# Reworking a Riboflavin Kinase Minibinder, Mutant by Mutant

The target is riboflavin kinase from Candidatus Uhrbacteria, possibly just one domain of it: MKFSGMVIEGDKRGTALGFPTANLDTNIDLDPGVYAVWVHHLGERLEGVLCFGVKDAAGDMKCEVHLLDYVGNLYGCKLSIEVVGGRLSEIQELPDQDALRRKIEQDILKARLVLTS

The starting design is a 92-residue minibinder: NNLIEFEQFTFEVEVDDDDDKGKARVTVTVLKNPKGNRIAQAYIEYSDGKKPKSLLSKVTKDKDKMVKDIKKKMKGLSKSIKKAIKKGLKKL

This is the structural model for those sequences.
Amino acid sequence: MKFSGMVIEGDKRGTALGFPTANLDTNIDLDPGVYAVWVHHLGERLEGVLCFGVKDAAGDMKCEVHLLDYVGNLYGCKLSIEVVGGRLSEIQELPDQDALRRKIEQDILKARLVLTS
Amino acid sequence: NNLIEFEQFTFEVEVDDDDDKGKARVTVTVLKNPKGNRIAQAYIEYSDGKKPKSLLSKVTKDKDKMVKDIKKKMKGLSKSIKKAIKKGLKKL
């Protein structure tokens, strides 16, 4: 599956957890979950983790991408996304930030294994 | 990738460093796919609110290389944390 989206302002929740995310303004036909992705930006192919289906305050599904090993502001950029393989994990409501960080770290490990294998 | 093998070992240790005192939670994780590719992580969480640290191997088919990738990144960690990481790697 391939799609594109403009990076829009998010709620900065990923940044507070230590995993900055690009919120994409797009509508995709994908089951809610966490996915390994290639991200194409300015002619480069980057590793990423897509989190799709966490709801915002309005009840709309968010499309969020965390780039691995990348530093920079992507606001207003158009990203091209290639989903690799199936869902790595489901969206989880976790009671504390440390548990949520550990879950995200595990998803990142899964993504790195999928993308490099 | 429903056939990813997952091994994880968690240790709680006392941080015994001249500048640091407290507890740390050390989690050693290995994922392996059916093709024999594997990746390891040592993840360190500190009780004093210090930023967690993540030590990663490269993706490789070579278990010894995976272990070596983690070990070379332990420089600067307290003795108890290094010991916990080594213990977790030995269980793999």
């Amino acid at each position: 599956m391939k799609f594109s989206g403009m990076v829009i302002e998010g709620d900065k929740r990923g940044t507070a957890l230590g995993f900055p995310t690009a919120n994409l303004d797009t509508n995709i036909d994908l089951d809610p979950g966490v996915y390994a992705v290639w991200v194409h930006h300015l002619g480069e192919r980057l590793e990423g983790v897509l989190c799709f289906g966490v709801k915002d305050a309005a009840g709309d599904m968010k499309c969020e991408v965390h780039l691995l090993d990348y530093v920079g502001n992507l606001y207003g950029c158009k990203l091209s996304i290639e989903v690799v393989g199936g869902r790595l994990s489901e969206i989880q409501e976790l009671p504390d930030q440390d548990a949520l960080r550990r879950k995200i770290e595990q998803d990142i490990l899964k993504a790195r294994l999928v993308l490099t294998s | 990738n429903n056939l990813i093998e997952f091994e994880q070992f968690t240790f709680e240790v006392e941080v015994d460093d001249d500048d640091d005192k407290g507890k740390a939670r050390v989690t050693v994780t290995v994922l392996k796919n059916p093709k024999g590719n594997r990746i390891a992580q040592a993840y360190i969480e500190y009780s004093d609110g210090k930023k967690p640290k993540s030590l990663l191997s490269k993706v490789t088919k070579d278990k010894d290389k995976m272990v070596k990738d983690i070990k070379k990144k332990m420089k600067g960690l307290s003795k108890s944390i290094k010991k916990a990481i080594k213990k977790g790697l030995k269980k793999l």

Every structure and every outcome below was computed from models of the interface; nothing was measured in an experiment.

## Arg25Thr and Asn33Ser

Together, Arg25Thr and Asn33Ser likely make the design a much looser binder than the current lead, which here is the starting design. Both positions are on the binder's second strand. Arg25 sat near the target's Arg102, a clash of like charges, and Thr25 left that spot empty. Asn33 had hydrogen-bonded to the target's Ser117, whereas Ser33 rested against Leu113 instead. The binder's Asn37 also let go of Ser117. Losing the polar link to Ser117 may have outweighed any relief from the removed charge, but the two mutations were not separated. The lead stayed as it was.

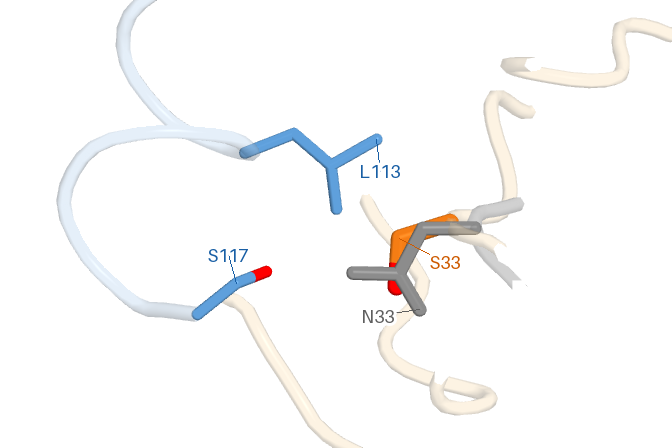
Asn33Ser, with the old side chain in gray, the new one in orange and the target's Leu113 and Ser117 in blue. These views use one predicted model apiece and draw its polar contacts as dashes; the discussion ignores those that don't recur across predictions.

## Asn33His and Gln41Glu

The mutant carrying Asn33His and Gln41Glu shows far poorer predicted binding than the current lead. His33, on strand 2, touched the target's Leu113 and Ser117 but did not keep the hydrogen bond to Ser117, though the binder's Asn37 picked one up. On strand 3, Gln41 had hydrogen-bonded to the target's Glu105 while lying against Leu109. Glu41 kept Leu109 and gained a salt bridge with Arg102, but lost the bond to Glu105. The binder's Thr29 and Tyr43 also lost contacts. One likely problem is that Glu41 puts a second negative charge in the neighborhood of Glu105. The mutant was dropped.

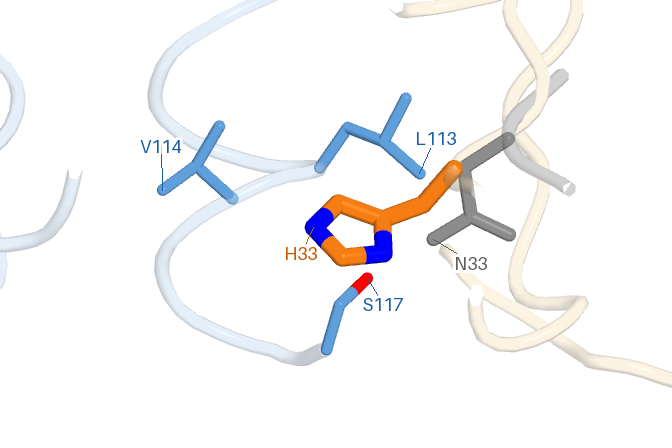
Asn33His beside the target's Leu113, Val114 and Ser117.

## Phe6Tyr and Ile39Glu

As a result of Phe6Tyr and Ile39Glu, predicted affinity toward the target is lost by a wide margin. In the current lead, Phe6 lay in an N-terminal loop against the target's Gln106, and Ile39, on strand 3, nestled among Leu109, Arg112 and Leu113. The mutant's model was too uncertain to show where either new side chain goes. A charged Glu is probably a poor replacement for a greasy Ile beside two leucines, though the part played by Tyr6 is unknown. The lead was kept.

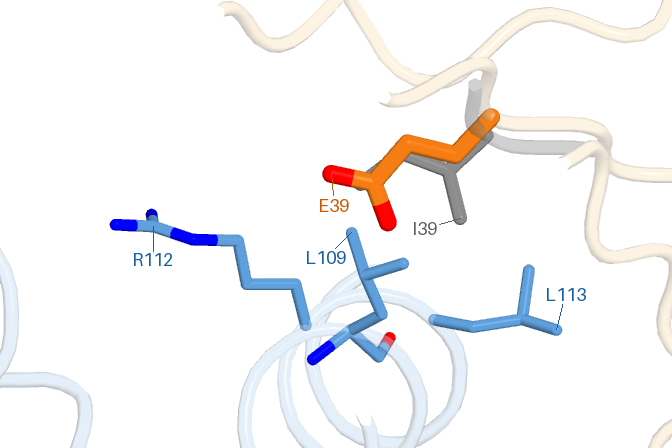
Ile39Glu laid onto the earlier design's pose, with the target's Leu109, Arg112 and Leu113.

## Ile39Leu and Gln41Ile

Predicted binding by the Ile39Leu and Gln41Ile mutant trailed that of the current lead by a long way. Both residues are on strand 3: Ile39 against the target's Leu109, Arg112 and Leu113, and Gln41 hydrogen-bonded to Glu105 and touching Leu109. Again the modelled placement could not be trusted, so the new contacts are unknown. Ile39Leu is a mild swap of one greasy side chain for another. Gln41Ile is more drastic, since an Ile side chain cannot form a hydrogen bond to Glu105, and that may be the larger cost. The lead did not change.

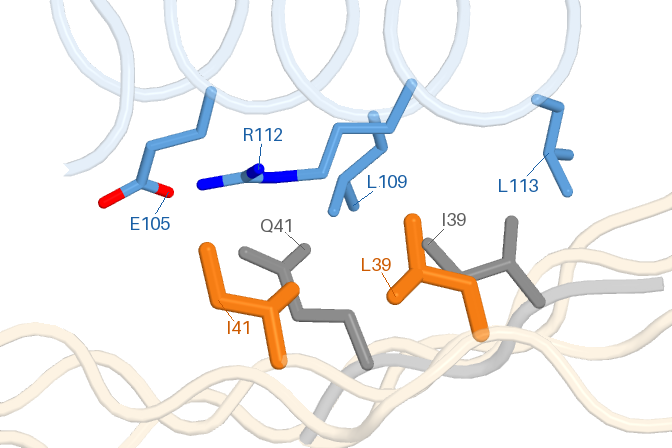
Ile39Leu and Gln41Ile, with the target's Glu105, Leu109, Arg112 and Leu113.

## Lys32Ile and Asp48Ser

If the current lead is edited by Lys32Ile and Asp48Ser, it is expected to bind the target far less strongly. That is hard to read from the interface. Lys32, on strand 2, only grazed the target's Leu113, and Asp48, in a loop, had no lasting contact with the target. The mutant's pose was unreliable, so the contacts do not explain the drop. The lead was retained.

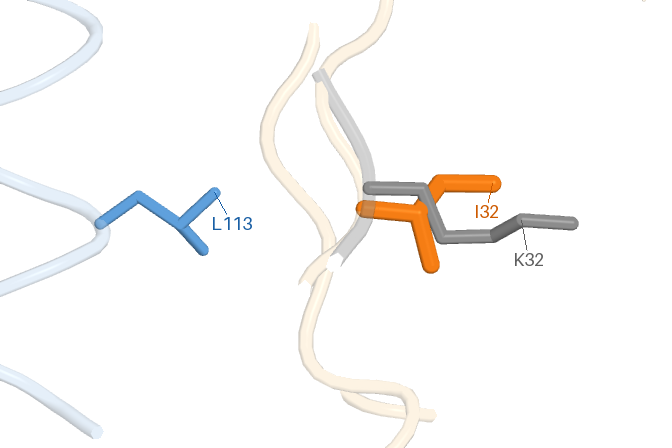
Lys32Ile near the target's Leu113.

## Leu55Val and Leu56Phe

Leu55Val and Leu56Phe together likely make the design a tighter binder than the current lead. Both are on strand 4. Residue 55 had no lasting contact with the target before or after. Residue 56 lay against the target's Arg112 both as Leu and as Phe. A flat aromatic ring may suit the Arg side chain somewhat better, but the contacts look much the same and neither mutation was tried alone. This mutant became the new lead.

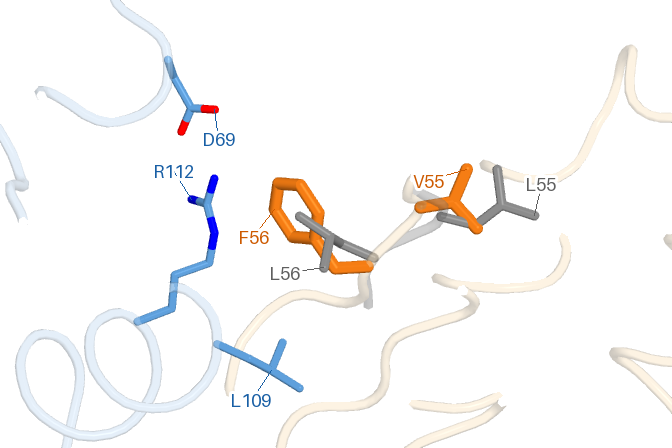
Leu56Phe and Leu55Val, with the target's Asp69, Leu109 and Arg112.

## Leu3Met and Phe6Met

The Leu3Met and Phe6Met mutant shows better predicted binding than the current lead. Both residues are in the N-terminal loop. Position 3 stayed clear of the target, and Met6 rested against the target's Gln106 just as Phe6 had. With the contacts essentially unchanged, they do not explain the gain. All that can be said is that greasy, flexible Met was accepted at both places. Both mutations were carried forward.

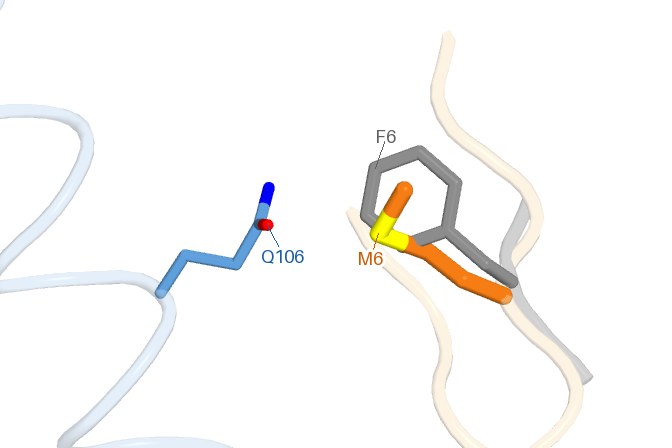
Phe6Met beside the target's Gln106.

## Glu45Asp and Ser54Arg

As a result of Glu45Asp and Ser54Arg, predicted affinity is lost, and heavily, relative to the current lead. On strand 3, Glu45 had formed a salt bridge with the target's Arg102, despite lying near the like-charged Asp98. Asp45 held on to nothing. On strand 4, Ser54 had hydrogen-bonded to the target's Glu105, and Arg54 replaced that with a salt bridge. Meanwhile the binder's Gln41 lost its own bond to Glu105, and Tyr43 came away from Arg102. Asp is one carbon shorter than Glu, so it may simply fall short of Arg102. The lead stood.

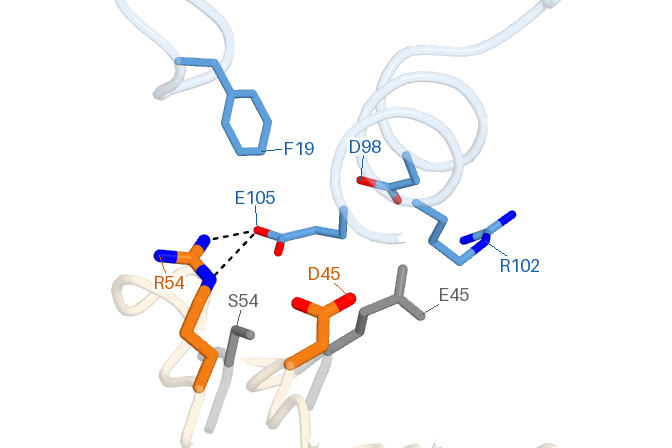
Glu45Asp and Ser54Arg, with the target's Phe19, Asp98, Arg102 and Glu105.

## Asn1Arg and Phe56Asp

Predicted binding by the Asn1Arg and Phe56Asp mutant trailed far behind that of the current lead. Residue 1, at the start of the N-terminal loop, had no lasting contact with the target either way. On strand 4, Phe56 gave up its place against the target's Arg112, and Asp56 ended up near Glu105. Two negative charges close together should repel, which probably accounts for much of the loss. The mutant was set aside.

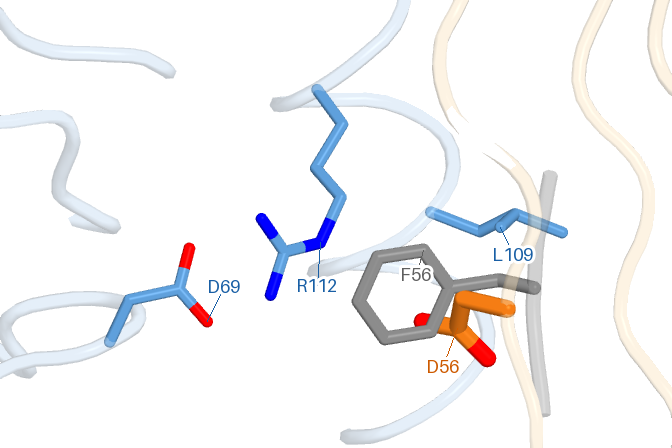
Phe56Asp, with the target's Asp69, Leu109 and Arg112.

## Asn33Tyr and Phe56Trp

If the current lead is edited by Asn33Tyr and Phe56Trp, it is predicted to bind the target far less strongly. Tyr33, on strand 2, covered the target's Leu113 and Ser117 but lost the hydrogen bond to Ser117 that Asn33 had made. On strand 4, Trp56 moved off Arg112 and onto Leu109. The binder's Asn37 also lost touch with Ser117. Extra aromatic surface apparently did not make up for the missing polar contact, though the bulkier Trp may share the blame. The lead was unchanged.

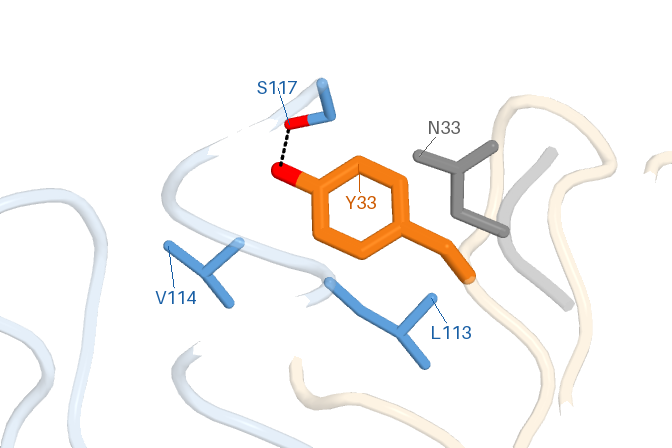
Asn33Tyr beside the target's Leu113, Val114 and Ser117.

## Tyr43Gln and Pro52Val

Tyr43Gln and Pro52Val likely make the design a much looser binder than the current lead. Tyr43, on strand 3, had lain against the target's Arg102 and Glu105, while Gln43 merely skimmed Arg101, Arg102 and Glu105. In a nearby loop, Val52 settled on Arg101 more firmly than Pro52 had. The binder's Glu45 gained a salt bridge with Arg101 but no longer lay against Arg102. Those gains seem not to have repaid the loss of the aromatic ring. The lead held.

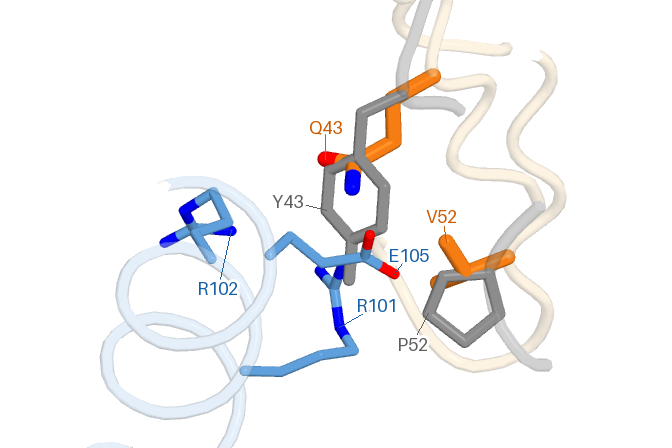
Tyr43Gln and Pro52Val, with the target's Arg101, Arg102 and Glu105.

## Tyr43Leu and Ser54Ala

The Tyr43Leu and Ser54Ala mutant shows poorer predicted binding than the current lead. Leu43, on strand 3, only brushed the target's Arg102, where Tyr43 had been in firm contact with both Arg102 and Glu105. On strand 4, Ala54 could not replace the hydrogen bond Ser54 had made to Glu105. Either loss, of the ring or of the polar group, could be responsible. The mutant was not kept.

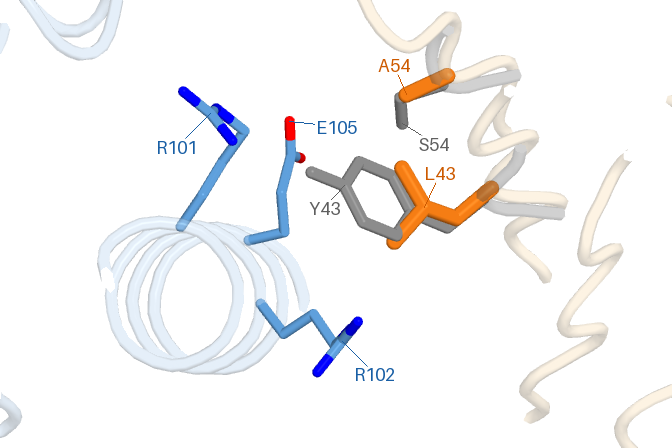
Tyr43Leu and Ser54Ala, with the target's Arg101, Arg102 and Glu105.

## Gln41Asn and Val59Leu

As a result of Gln41Asn and Val59Leu, predicted affinity is lost by a large margin against the current lead. Asn41, on strand 3, still touched the target's Leu109 but not Glu105, to which Gln41 had hydrogen-bonded. Leu59, in a loop, met Leu113 and Thr116 just as Val59 had. The binder's Leu31, Asn33 and Phe56 gained greasy contacts, while Asn37 lost Ser117. The shorter Asn probably cannot reach Glu105, though Val59Leu is not cleared. The lead remained.

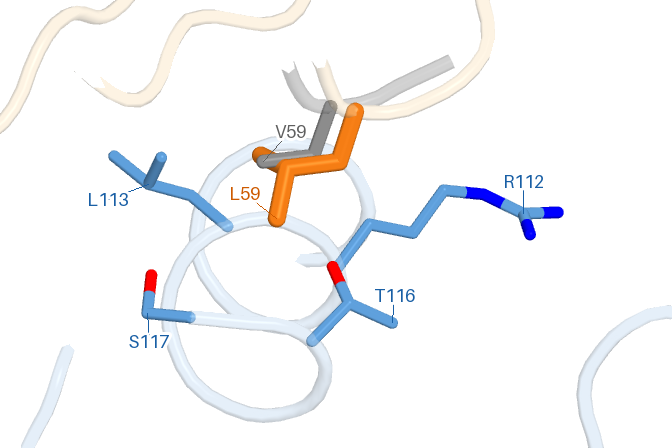
Val59Leu, with the target's Arg112, Leu113, Thr116 and Ser117.

## Glu7Lys and Glu14Gly

Predicted binding by the Glu7Lys and Glu14Gly mutant resembled that of the current lead. Both positions are on strand 1, and neither had lasting contact with the target before or after. Even reversing a charge at position 7 made little difference, presumably because nothing on the target is near enough to feel it strongly. With no gain, the mutations were not adopted.

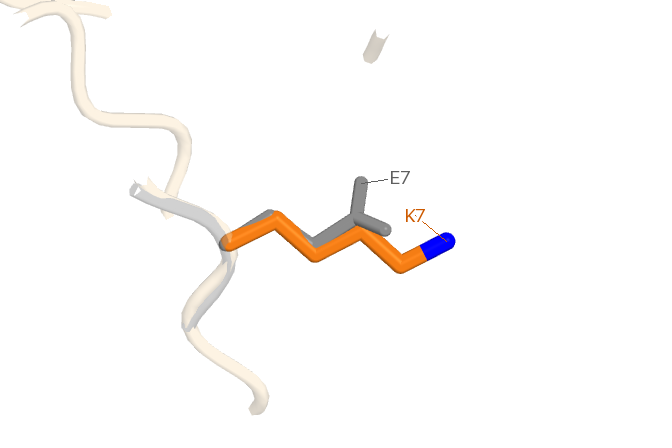
Glu7Lys, with no target residue close enough to be drawn.

## Gln8Ile and Thr27Phe

If the current lead is edited by Gln8Ile and Thr27Phe, it is expected to bind the target more strongly. On strand 1, Gln8 had skimmed the target's Gln106, and Ile8 skimmed Gln106 and Lys110. On strand 2, Thr27 had touched nothing lasting, whereas Phe27 lay against Arg102. In the N-terminal loop, the backbone of the binder's Asn2 hydrogen-bonded to the backbone of Arg87, and Met3 reached Arg87 and Ser89, though Ile4 left Leu113. The new aromatic contact with Arg102 is a plausible contributor, but the loop changed too. This mutant became the lead.

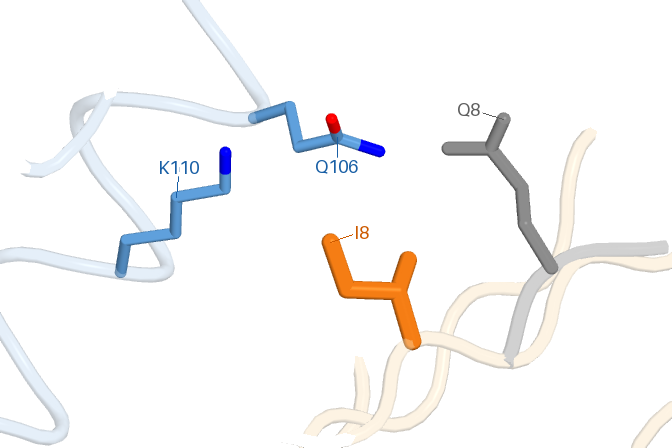
Gln8Ile, with the old binder laid onto the new pose, and the target's Gln106 and Lys110.

## Ile4Val and Phe56Thr

Ile4Val and Phe56Thr likely make the design neither a tighter nor a looser binder than the current lead. Val4, in the N-terminal loop, kept its backbone hydrogen bond with the target's Arg87 and its contacts with Leu88 and Val114, trading the side-chain contact with Arg87 for one with Gly86. On strand 4, Thr56 only grazed Leu109 and Arg112, where Phe56 had sat firmly on Arg112. Val is still greasy, so little may have been lost at position 4, but offsetting effects are possible. The lead was left alone.

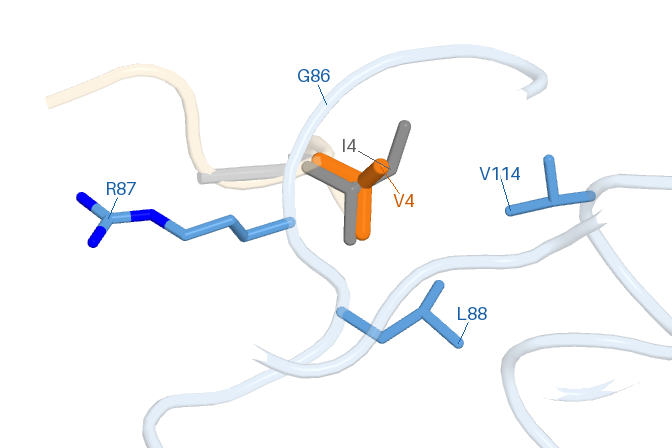
Ile4Val, with the target's Gly86, Arg87, Leu88 and Val114.

## The final design

The best design overall is the one carrying Leu3Met, Phe6Met, Gln8Ile, Thr27Phe, Leu55Val and Leu56Phe, predicted to bind far better than the starting design: NNMIEMEIFTFEVEVDDDDDKGKARVFVTVLKNPKGNRIAQAYIEYSDGKKPKSVFSKVTKDKDKMVKDIKKKMKGLSKSIKKAIKKGLKKL

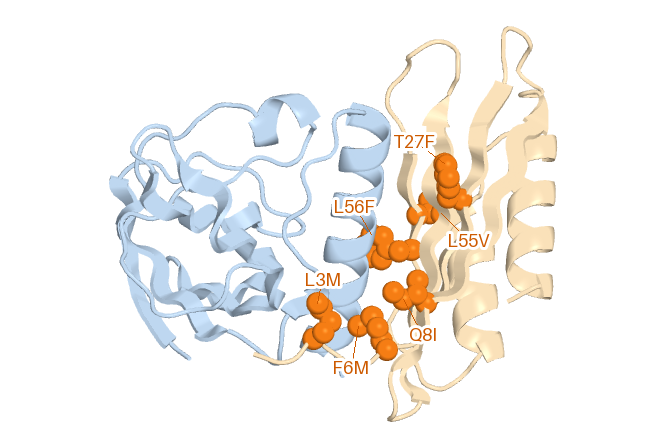
The whole final complex, with the target in pale blue, the binder in pale orange and the side chains that differ from the start as orange spheres.

## What this target wants from a binder

The predictions favor a binder that pairs greasy contacts with a few well-placed polar ones. Because every mutant carried two mutations, these lessons are tendencies, not proofs.

The middle strands carry much of the interface. Position 33 favors Asn, which hydrogen-bonds to the target's Ser117; Ser, His and Tyr all lost that bond in mutants that fared far worse. Position 41 favors Gln, long enough to reach Glu105 and uncharged; Glu, Ile and Asn all came with large losses. Position 39 favors Ile against Leu109, Arg112 and Leu113, although the poses behind that were unreliable.

Around the target's Arg102, the predictions favor an aromatic Tyr at 43 and the longer acid, Glu, at 45. Phe at 27 adds another aromatic contact there and came with a gain. At 54, a small Ser that hydrogen-bonds to Glu105 looks preferable to Ala or Arg.

Position 56 is more forgiving: Phe arrived with an improvement and Thr with no clear change, but Asp, near Glu105, came with a large loss. In the N-terminal loop, greasy side chains suit positions 3, 4 and 6, with Val about as good as Ile at 4.

What to avoid is negative charge near Glu105, side chains too short to reach their polar partners, and bulk that costs a hydrogen bond. Positions away from the target are not automatically free, either. Glu7 and Glu14 could change with little effect, yet changing Lys32 and Asp48 together was predicted to be very costly, for reasons the contacts do not reveal.